A phenylalanine, followed in its loop by two arginines, marks the site on this bacterial CoA-binding domain-containing protein. The binder is an antibody Fv with a heavy chain (HC) and a light chain (LC), each numbered sequentially. Nothing here is measured in a lab: structures and outcomes alike are computed predictions.

Target: MSSDENIRSILQETKTIAVVGISHKPQRASHQVAKFLMEKGYTVIPVNPKYKEVLGETCYATLEDIPVAVDMVDCFRRSETIVPIAESAIKIGAKSLWMQLGVINEEAAAMAEAAGLKVVMDRCPKMEYFILKIER

Starting design: VH: EVQLVESGGGLVQPGGSLRLSCAASGFRFLYYGYHWVRQAPGKGLEWVASINVLFDIKYYADSVKGRFTISADTSKNTAYLQMNSLRAEDTAVYYCARAKITYPESVYFEYWGQGTLVTVSS VL: DIQMTQSPSSLSASVGDRVTITCRASQSIDSELAWYQQKPGKAPKLLIYSTSILQSGVPSRFSGSRSGTDFTLTISSLQPEDFATYYCQQEGDSDDLQITFGQGTKVEIK

Predicted structure:
Amino acid sequence: MSSDENIRSILQETKTIAVVGISHKPQRASHQVAKFLMEKGYTVIPVNPKYKEVLGETCYATLEDIPVAVDMVDCFRRSETIVPIAESAIKIGAKSLWMQLGVINEEAAAMAEAAGLKVVMDRCPKMEYFILKIER
Amino acid sequence: EVQLVESGGGLVQPGGSLRLSCAASGFRFLYYGYHWVRQAPGKGLEWVASINVLFDIKYYADSVKGRFTISADTSKNTAYLQMNSLRAEDTAVYYCARAKITYPESVYFEYWGQGTLVTVSS
Amino acid sequence: DIQMTQSPSSLSASVGDRVTITCRASQSIDSELAWYQQKPGKAPKLLIYSTSILQSGVPSRFSGSRSGTDFTLTISSLQPEDFATYYCQQEGDSDDLQITFGQGTKVEIK
């Protein structure tokens, strides 16, 4: 299965996405990616201890605080900080771990994959949605 | 081979308009941000405008806000700078540069075009 | 706005000299810094990004460092091809995209 087929599978089967490191500022990529995913019909759950609400949704301090199942954990955090996020994604039973453009952590990827999660590194869901012509 | 080719510069009177183009080739256009940096004769570098094409997020230096508009056409792999209400102090070589779209948002210019001269004079 | 002040504005040096150029922020910033070389009639060329990381193909005689609000470009042993003007550039911070250049430092060979 090609990398494109793996990414397509993730984007087509995902329903609920936790966006870790989301900003409330509209000029930030994390805000715009979350907004795009909402517009495409994904359930988006903001995660950032700095905020109580983002894009009209309750913003949780941690992944563990989320009261519903999460399919994808989408990381807008520096590469060196991803291992704890991967640990939390595994703990809450997420199906995939997605690291944004410029975010690469091989240890986190290996850990998540060993636990059965699908992993994407150094990609943007919005970019892949257009490139792969995703339909939902 | 990565290439950025600017065009559209020339002589224009104050109050006039020009549209600069930055044609990109040798890489995936959507993966990068595009930036205009200008240099007046004998002077230093001044950032002018930036676009994150993927999100249509645009930034402008205070000196050009309201007069200049940055845009991109992904079907043509080209970024544009529409310059209106031009002033003598806008006279410069205008460079197009690219930077990776990355998290965190941090901008440094890996590749530059050759520049195109804009002269604003009566 | 945060100002980036380069010093010196110009210098003359001989081949083999150690050259140091400083870029000072007007206040504390959490931004990284890029350095560019520009030769007459040419576009700028990236030397260093993220304060201290050499761009691919740049000779190891170039290095970058930071101490507080002072960012430094060092050329350990000046070569004839290093005669140029050098610019620093603030890469932006986590809260706002602020792209500013220093005013430049002209390095002339004696």
């Amino acid at each position: 299965m090609s990398s494109d087929e793996n990414i397509r599978s993730i984007l087509q089967e995902t329903k609920t996405i936790a966006v870790v490191g989301i900003s409330h500022k509209p000029q930030r990529a994390s805000h715009q990616v979350a907004k795009f995913l909402m517009e495409k019909g994904y359930t988006v759950i903001p995660v950032n201890p700095k905020y109580k609400e983002v894009l009209g949704e309750t913003c949780y301090a941690t992944l563990e605080d989320i009261p519903v199942a999460v399919d994808m954990v989408d990381c807008f955090r520096r590469s060196e900080t991803i291992v704890p996020i991967a640990e939390s994604a595994i703990k809450i039973g997420a199906k995939s771990l997605w690291m944004q453009l410029g975010v690469i952590n091989e240890e986190a990827a290996a850990m998540a994959e060993a636990a059965g999660l699908k992993v994407v590194m150094d990609r943007c869901p919005k970019m892949e949605y257009f490139i792969l012509k995703i339909e939902r | 081979e990565v290439q950025l080719v600017e065009s559209g510069g020339g002589l224009v009177q104050p109050g006039g308009s020009l549209r600069l183009s930055c044609a990109a080739s040798g890489f995936r256009f959507l993966y990068y941000g595009y930036h205009w940096v200008r240099q007046a004769p004998g002077k230093g570098l001044e950032w002018v405008a930036s676009i994150n094409v993927l999100f249509d997020i645009k930034y402008y230096a205070d000196s050009v806000k309201g007069r200049f508009t940055i845009s991109a056409d992904t079907s043509k792999n080209t970024a544009y700078l529409q310059m209106n209400s031009l002033r003598a102090e806008d006279t410069a070589v205008y460079y197009c540069a690219r930077a990776k779209i990355t998290y965190p948002e941090s901008v440094y210019f890996e590749y530059w075009g050759q520049g195109t001269l804009v002269t604003v004079s009566s | 706005d945060i100002q980036m002040t380069q010093s010196p504005s110009s210098l003359s040096a001989s081949v083999g000299d150690r050259v140091t150029i400083t870029c000072r922020a007007s206040q504390s910033i959490d931004s990284e810094l890029a350095w560019y070389q520009q030769k007459p009639g040419k576009a700028p060329k990236l030397l260093i990004y993220s304060t201290s990381i050499l761009q691919s193909g740049v000779p190891s005689r170039f290095s970058g460092s930071r101490s507080g609000t002072d960012f430094t470009l060092t050329i350990s042993s000046l070569q004839p091809e290093d005669f140029a003007t050098y610019y620093c550039q603030q890469e932006g911070d986590s809260d706002d995209l602020q792209i500013t250049f220093g005013q430049g430092t002209k390095v002339e060979i004696k």

At the start, HC CDR-H1 and CDR-H2 meet the target helices bearing Q32 and M127, CDR-H3 reaches the loops around target F76 and L101, and LC CDR-L3 lies by target K25 and R28. Each variant is compared with its parent, the best design up to that point.

## HC 57 and LC 96

Are HC I57->L and LC D96->T together good or bad for binding?

Good, by prediction, and the pair becomes the parent. In CDR-H2, leucine lies against target Q27 and Q32 just as isoleucine does. In CDR-L3, the aspartate only grazes target Q27, and the threonine has no lasting contact. These contacts do not explain the gain, and neither substitution can be credited alone.

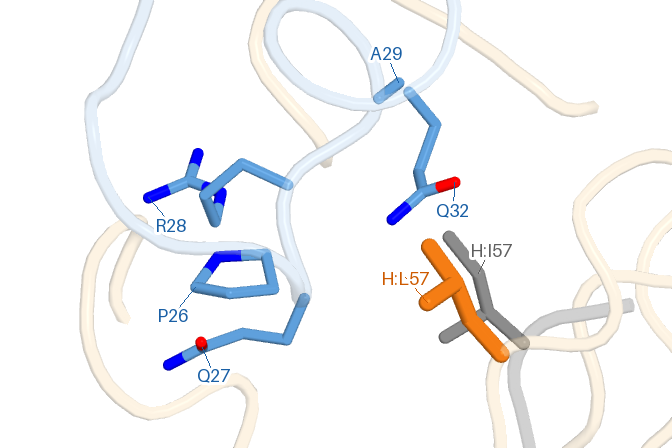
HC I57->L near target Q27 and Q32, with the old side chain gray, the new one orange and target residues blue. The close-ups each come from a single predicted structure, whose polar contacts are dashed; the description keeps to bonds found in a majority of the models.

## HC 54

Could HC L54->F weaken the interaction?

Yes, it is predicted to, so the parent stays. This CDR-H2 leucine rests on target K126 and M127 and makes a backbone hydrogen bond to K126. Phenylalanine keeps the packing and reaches target F130, but loses the hydrogen bond. The ring may be too bulky to sit well against this helix, even with a new salt bridge from HC K100 to target D122.

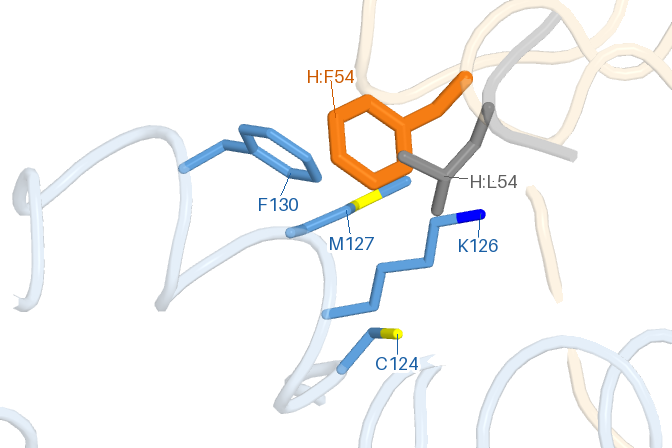
HC L54->F beside target K126, M127 and F130.

## HC 107

Does HC V107->T favour or disfavour binding?

It is predicted to do neither, and the parent is kept. Neither side chain at this CDR-H3 position has a stable contact with the target, so exchanging a methyl for a hydroxyl probably matters little to the interface.

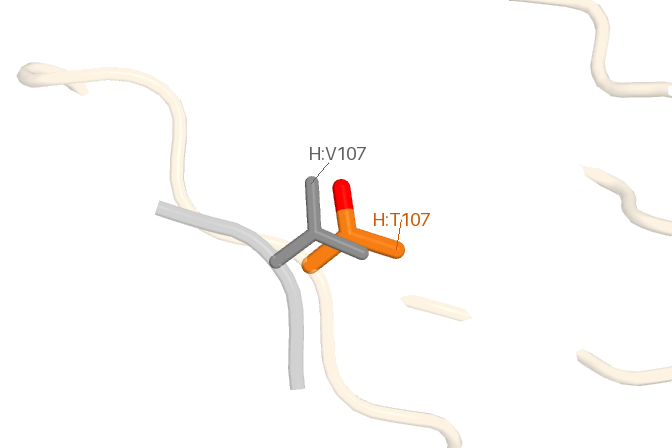
HC V107->T, with no target residue close enough to draw.

## HC 101

What does HC I101->L do to complex formation?

Complex formation is predicted to be favoured, and the leucine is carried forward. The CDR-H3 isoleucine lies against target L101, whereas leucine only brushes target A29. The binder shifts: HC Y31 and T102 take over the packing on target L101, and T102 hydrogen bonds to its backbone. HC L57 and Y59 lose contacts with target Q27, and HC Y103 leaves target F76. The benefit seems to come from this reseating more than from the leucine's own contacts.

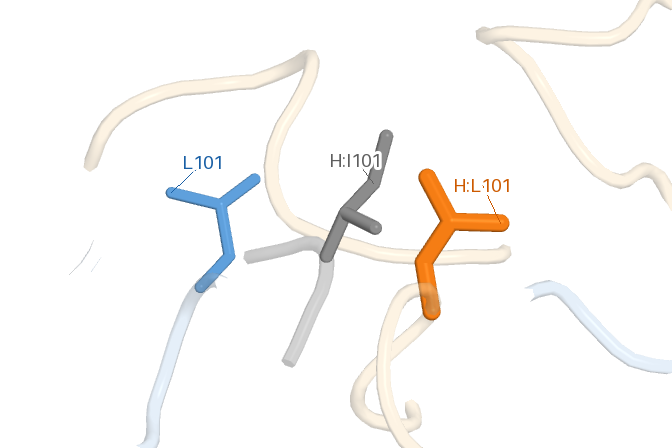
HC I101->L beside target L101.

## HC 55

Is HC F55->A good or bad for binding?

Very bad, by prediction, so it is dropped. The CDR-H2 phenylalanine spans target A29, Q32, V33 and K126, touching both helices. With alanine, the binder cannot be placed with confidence, so no new contacts can be read. A lone methyl probably leaves too much of this surface uncovered.

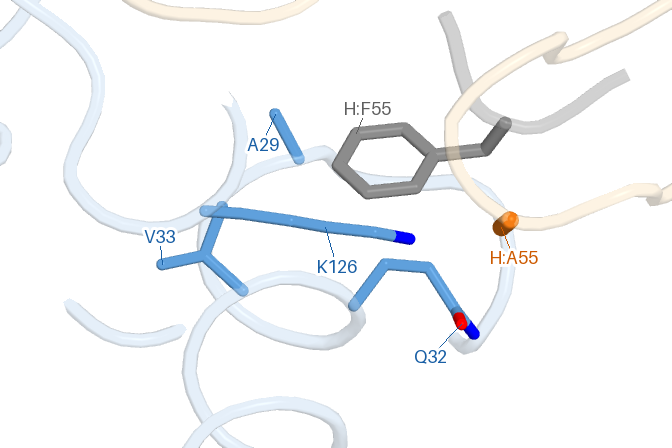
HC F55->A with target A29, Q32, V33 and K126.

## HC 57

Could HC L57->T weaken the interaction?

Yes, the prediction is weaker binding, and leucine stays. Leucine packs against target Q32, which the shorter, more polar threonine hardly reaches. The binder shifts, bringing HC Y103 onto target F76, R77 and R78 while HC T102 loses its packing on target L101. Leucine's nonpolar reach seems to suit the glutamine better.

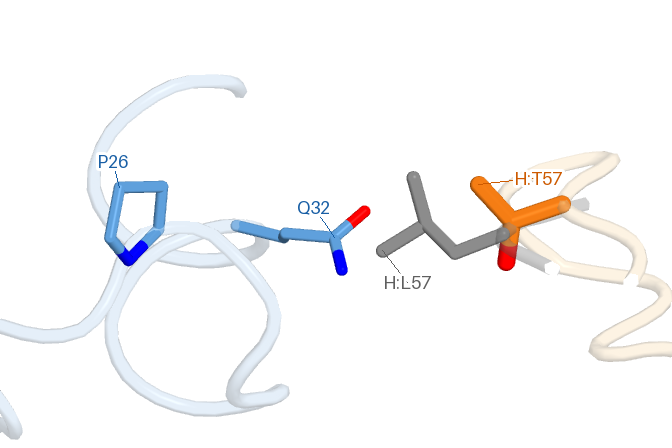
HC L57->T near target P26 and Q32.

## HC 57 and LC 94

Do HC L57->Y and LC S94->L together favour or disfavour binding?

They are predicted to disfavour it, and neither is kept. Tyrosine lies on target Q27 in place of Q32. In CDR-L3, the serine's backbone hydrogen bond with target Q27 disappears, and leucine only skims target R28. As the binder moves, it also loses the salt bridge from LC E91 to target R28 and the hold of HC T102 on target L101. Either larger side chain could be responsible.

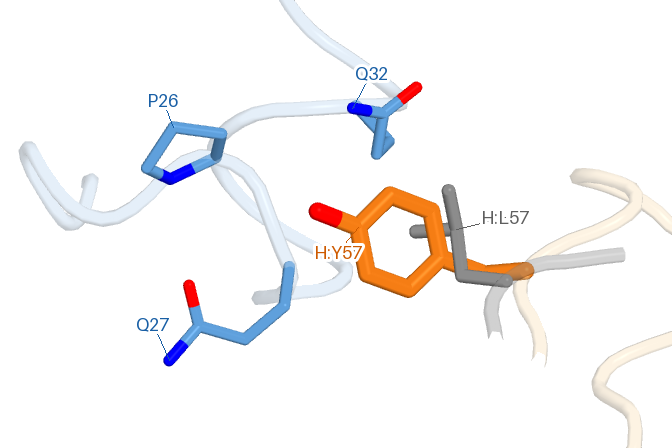
HC L57->Y near target P26, Q27 and Q32.

## HC 54 with HC L101 in place

How does HC L54->F affect complex formation in the current parent?

Complex formation is predicted to be disfavoured, so leucine remains. Here it touches only target M127, while phenylalanine covers K126, M127 and F130. HC Y103 gains contacts with target F76, R77 and R78, but LC G92 loses a backbone hydrogen bond to target K25. Once more, covering extra surface with this ring does not yield a better predicted interface.

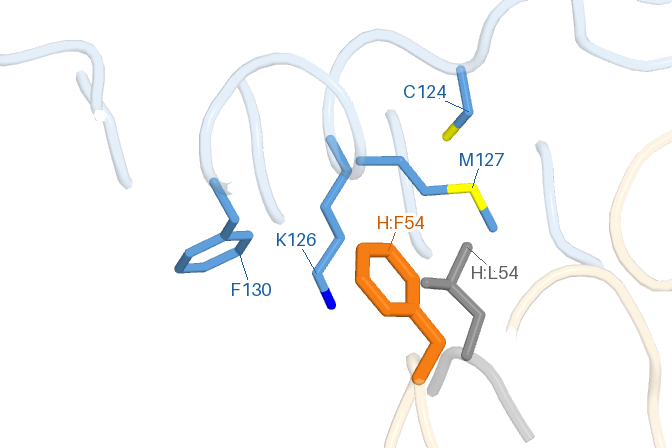
HC L54->F with target C124, K126, M127 and F130.

## HC 31 and HC 55

Are HC Y31->R and HC F55->V together good or bad for binding?

The prediction is good, and both enter the parent. In CDR-H1, tyrosine lies on target L101 and M127. Arginine keeps the L101 contact and adds a salt bridge to target D122, as suits a long carbon chain with a charged tip. Valine retains only Q32 of the phenylalanine's four target partners. HC L101 and Y103 gain packing, while HC T102 lets go of target L101. The salt bridge is a plausible source of the gain, but this variant cannot separate the two substitutions.

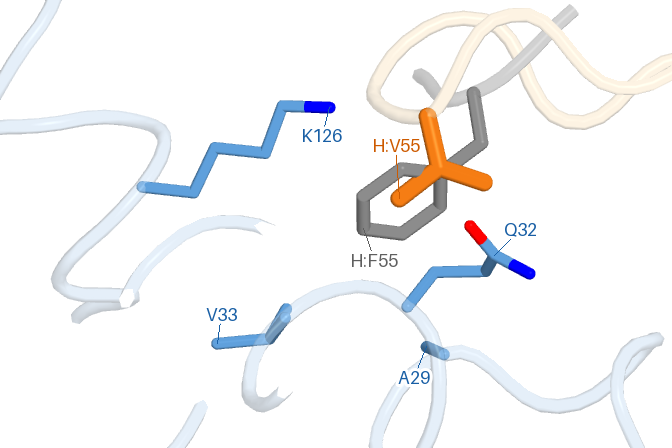
HC F55->V with target A29, Q32, V33 and K126.

## HC 55 and HC 105

Could HC V55->F with HC E105->G weaken the interaction?

Yes, it is predicted to weaken it greatly, and the parent stands. Phenylalanine regains target V33 and K126. The CDR-H3 glutamate lies along target R28, A29 and S30, hydrogen bonding to the backbone of the last two and to the S30 side chain. Glycine keeps only a faint touch on target R28, and the binder shifts. An acid suits the exposed backbone amides at the start of a helix, so its removal is the likelier cause, though it is not tested alone.

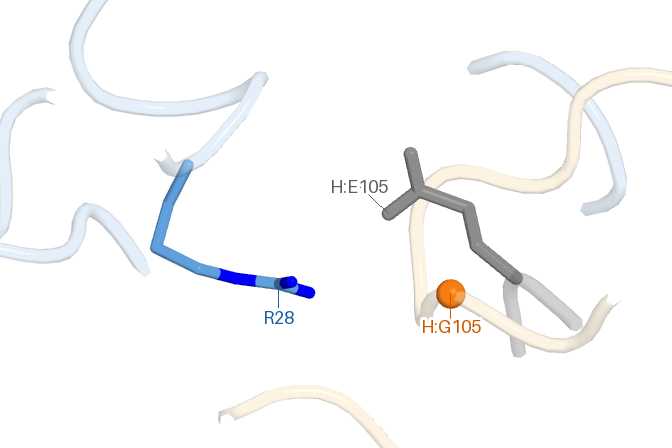
HC E105->G near target R28, with the old binder laid onto the new pose.

## HC 54 and HC 105

Do HC L54->F and HC E105->G together favour or disfavour binding?

They are predicted to disfavour it strongly, so both are discarded. Phenylalanine reaches target F130 but gives up leucine's contact with target C124 and its backbone hydrogen bond to K126. Glycine again loses the network around target A29 and S30, and the shifted binder pulls HC R31 off target L101. The drop exceeds that of HC L54->F alone in earlier parents, which suggests that the glutamate matters.

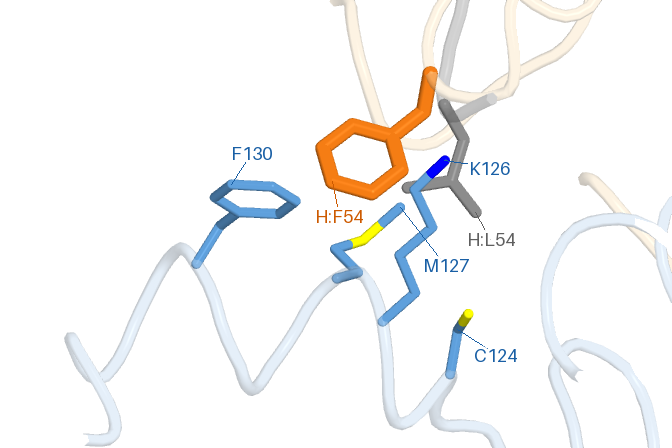
HC L54->F against target K126, M127 and F130.

## HC 104

What does HC P104->F do to complex formation?

Complex formation is predicted to be heavily disfavoured, and proline stays. This CDR-H3 proline only grazes target R78, and phenylalanine does little more at target L101 and G102. Yet the binder moves, and HC L30 and R31 leave target M127 and L101. Proline's rigidity may shape the loop for its neighbours HC Y103 and E105, or the large ring may simply not fit.

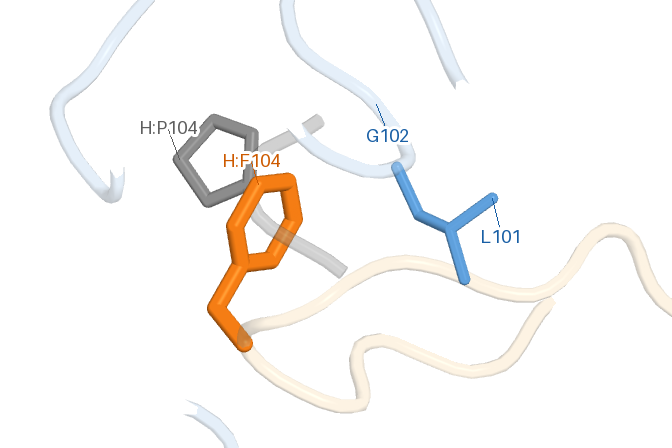
HC P104->F near target L101 and G102, with the old binder laid onto the new pose.

## HC 103

Is HC Y103->G good or bad for binding?

It is predicted to be very bad and is not kept. The CDR-H3 tyrosine nestles against target F76, R77, R78 and V103 and hydrogen bonds to the backbone of target L101. Glycine makes only glancing contact with target R28 and F76. The binder shifts, and HC L54, L101 and E105 each lose a contact. The tyrosine appears to be an anchor, its flat ring suiting both nonpolar and arginine side chains.

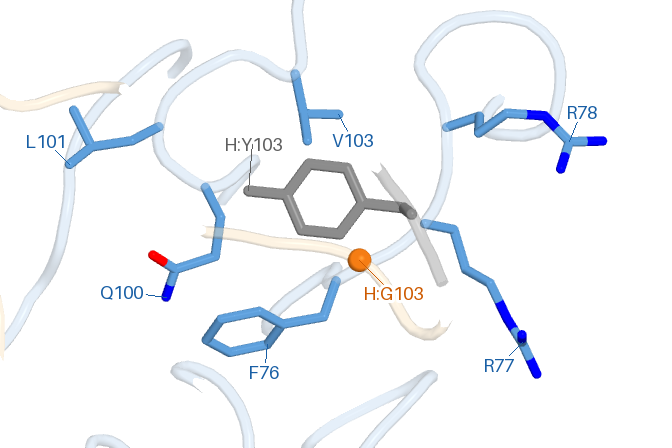
HC Y103->G among target F76, R77, R78, L101 and V103.

## HC 54 and HC 104

Could HC L54->F with HC P104->F weaken the interaction?

Yes, severely according to the prediction, so the parent is unchanged. At HC 54, the ring lies on target M127 and F130, losing C124 and the hydrogen bond to K126. At HC 104, it merely brushes target R78 and G102. The binder shifts, and HC R31 leaves target L101 for R123 and E128. Each substitution fares badly alone, and combining them rescues neither.

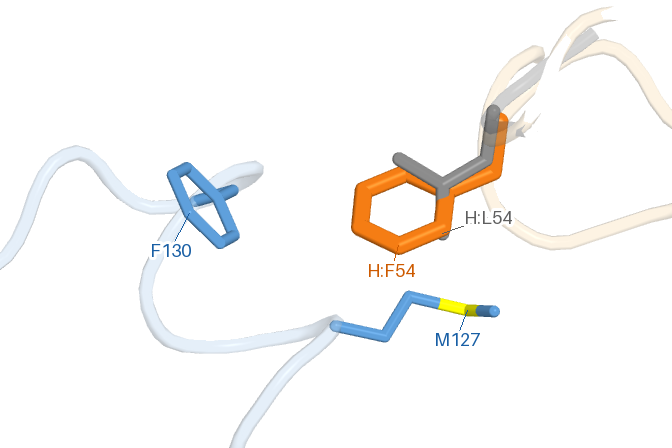
HC L54->F near target M127 and F130, with the old binder laid onto the new pose.

## HC 31

Does HC R31->Y favour or disfavour binding?

It is predicted to disfavour it sharply, and arginine is retained. Tyrosine gives up the packing on target L101 and the salt bridge to D122, settling on target R123 and M127 with a hydrogen bond to E128. In the shifted pose, HC Y103 loses its hydrogen bond to target L101. This variant isolates the arginine and shows that, with valine at HC 55, it is important to the predicted interface.

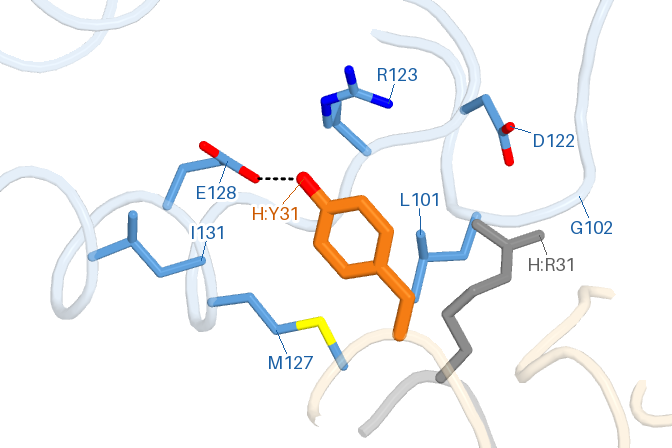
HC R31->Y with target L101, D122, R123, M127 and E128.

## HC 58

How does HC K58->I affect complex formation?

Complex formation is predicted to be favoured, making this the new parent. Neither side chain at this CDR-H2 position holds a contact with the target, but its neighbours gain some. HC V55 reaches target A29, HC D56 forms a salt bridge with target K126, and HC L57 meets target Q27, while HC L30 loses target M127. The effect is presumably indirect, perhaps through the shape of the loop or the removal of a positive charge near a basic surface.

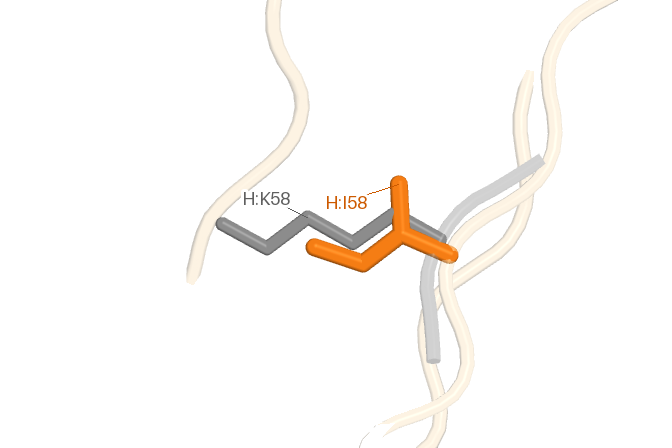
HC K58->I, with no target residue near enough to show.

## HC 31 and HC 103

Are HC R31->K and HC Y103->W together good or bad for binding?

Very bad, by prediction, and neither is adopted. Lysine keeps both the packing on target L101 and the salt bridge to D122. Tryptophan holds target R77 and R78 but loses F76, V103 and the hydrogen bond to the backbone of L101. HC E105 also loses contacts with target R28 and A29. The bulkier ring, lacking tyrosine's hydroxyl, looks the likelier cause, although neither substitution is isolated.

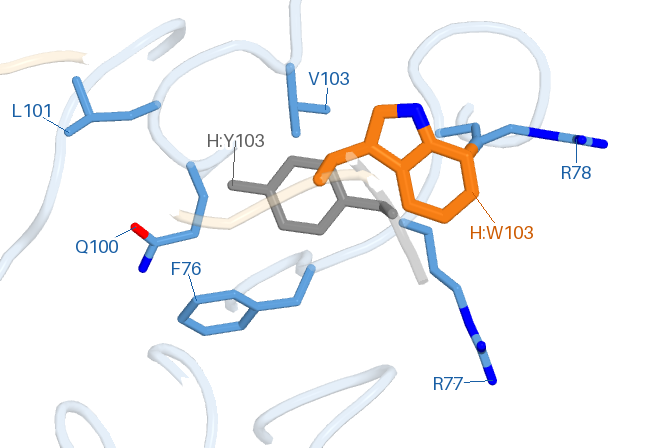
HC Y103->W among target F76, R77, R78, L101 and V103.

## What the target wants

The best design overall carries HC Y31->R, F55->V, I57->L, K58->I and I101->L, with LC D96->T. It is predicted to bind far better than the start, and its interface is modelled with confidence.

Final design: VH: EVQLVESGGGLVQPGGSLRLSCAASGFRFLRYGYHWVRQAPGKGLEWVASINVLVDLIYYADSVKGRFTISADTSKNTAYLQMNSLRAEDTAVYYCARAKLTYPESVYFEYWGQGTLVTVSS VL: DIQMTQSPSSLSASVGDRVTITCRASQSIDSELAWYQQKPGKAPKLLIYSTSILQSGVPSRFSGSRSGTDFTLTISSLQPEDFATYYCQQEGDSDTLQITFGQGTKVEIK

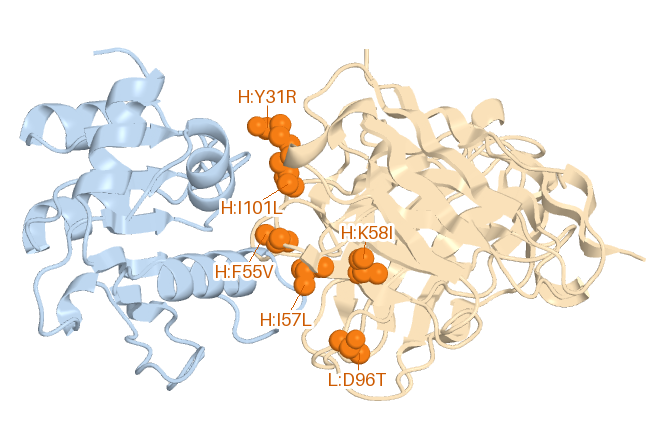
The whole final complex, with the target pale blue, the binder pale orange and side chains that differ from the start as orange spheres.

The predictions favour an interface anchored by CDR-H3. HC 103 suits a tyrosine, lying among target F76, R77, R78 and V103 and bonding to the backbone of target L101. HC 104 suits proline, and HC 105 appears to need a glutamate to hydrogen bond with target A29 and S30. In CDR-H1, HC 31 suits an arginine that crosses target L101 to pair with D122.

Around these, the predictions favour medium-sized aliphatic side chains: leucine at HC 54 against target C124 and M127, leucine at HC 57 against target Q27 and Q32, and leucine at HC 101. HC 55 seems to need more than a methyl, and valine serves alongside HC R31. Isoleucine at HC 58 helps without touching the target. Polar contacts complete the modelled interface, with HC D56 pairing with target K126, LC E91 pairing with target R28, and LC S94 and T96 bonding to target Q27.

The predictions argue against phenylalanine at HC 54 or 104, alanine at HC 55, threonine at HC 57, glycine at HC 103 and a return to tyrosine at HC 31. Glycine at HC 105, tryptophan at HC 103 and tyrosine at HC 57 are also suspect, though each appears only in combination. On this target, the predictions favour side chains that preserve the anchoring hydrogen bonds and salt bridges over ones that merely cover more surface.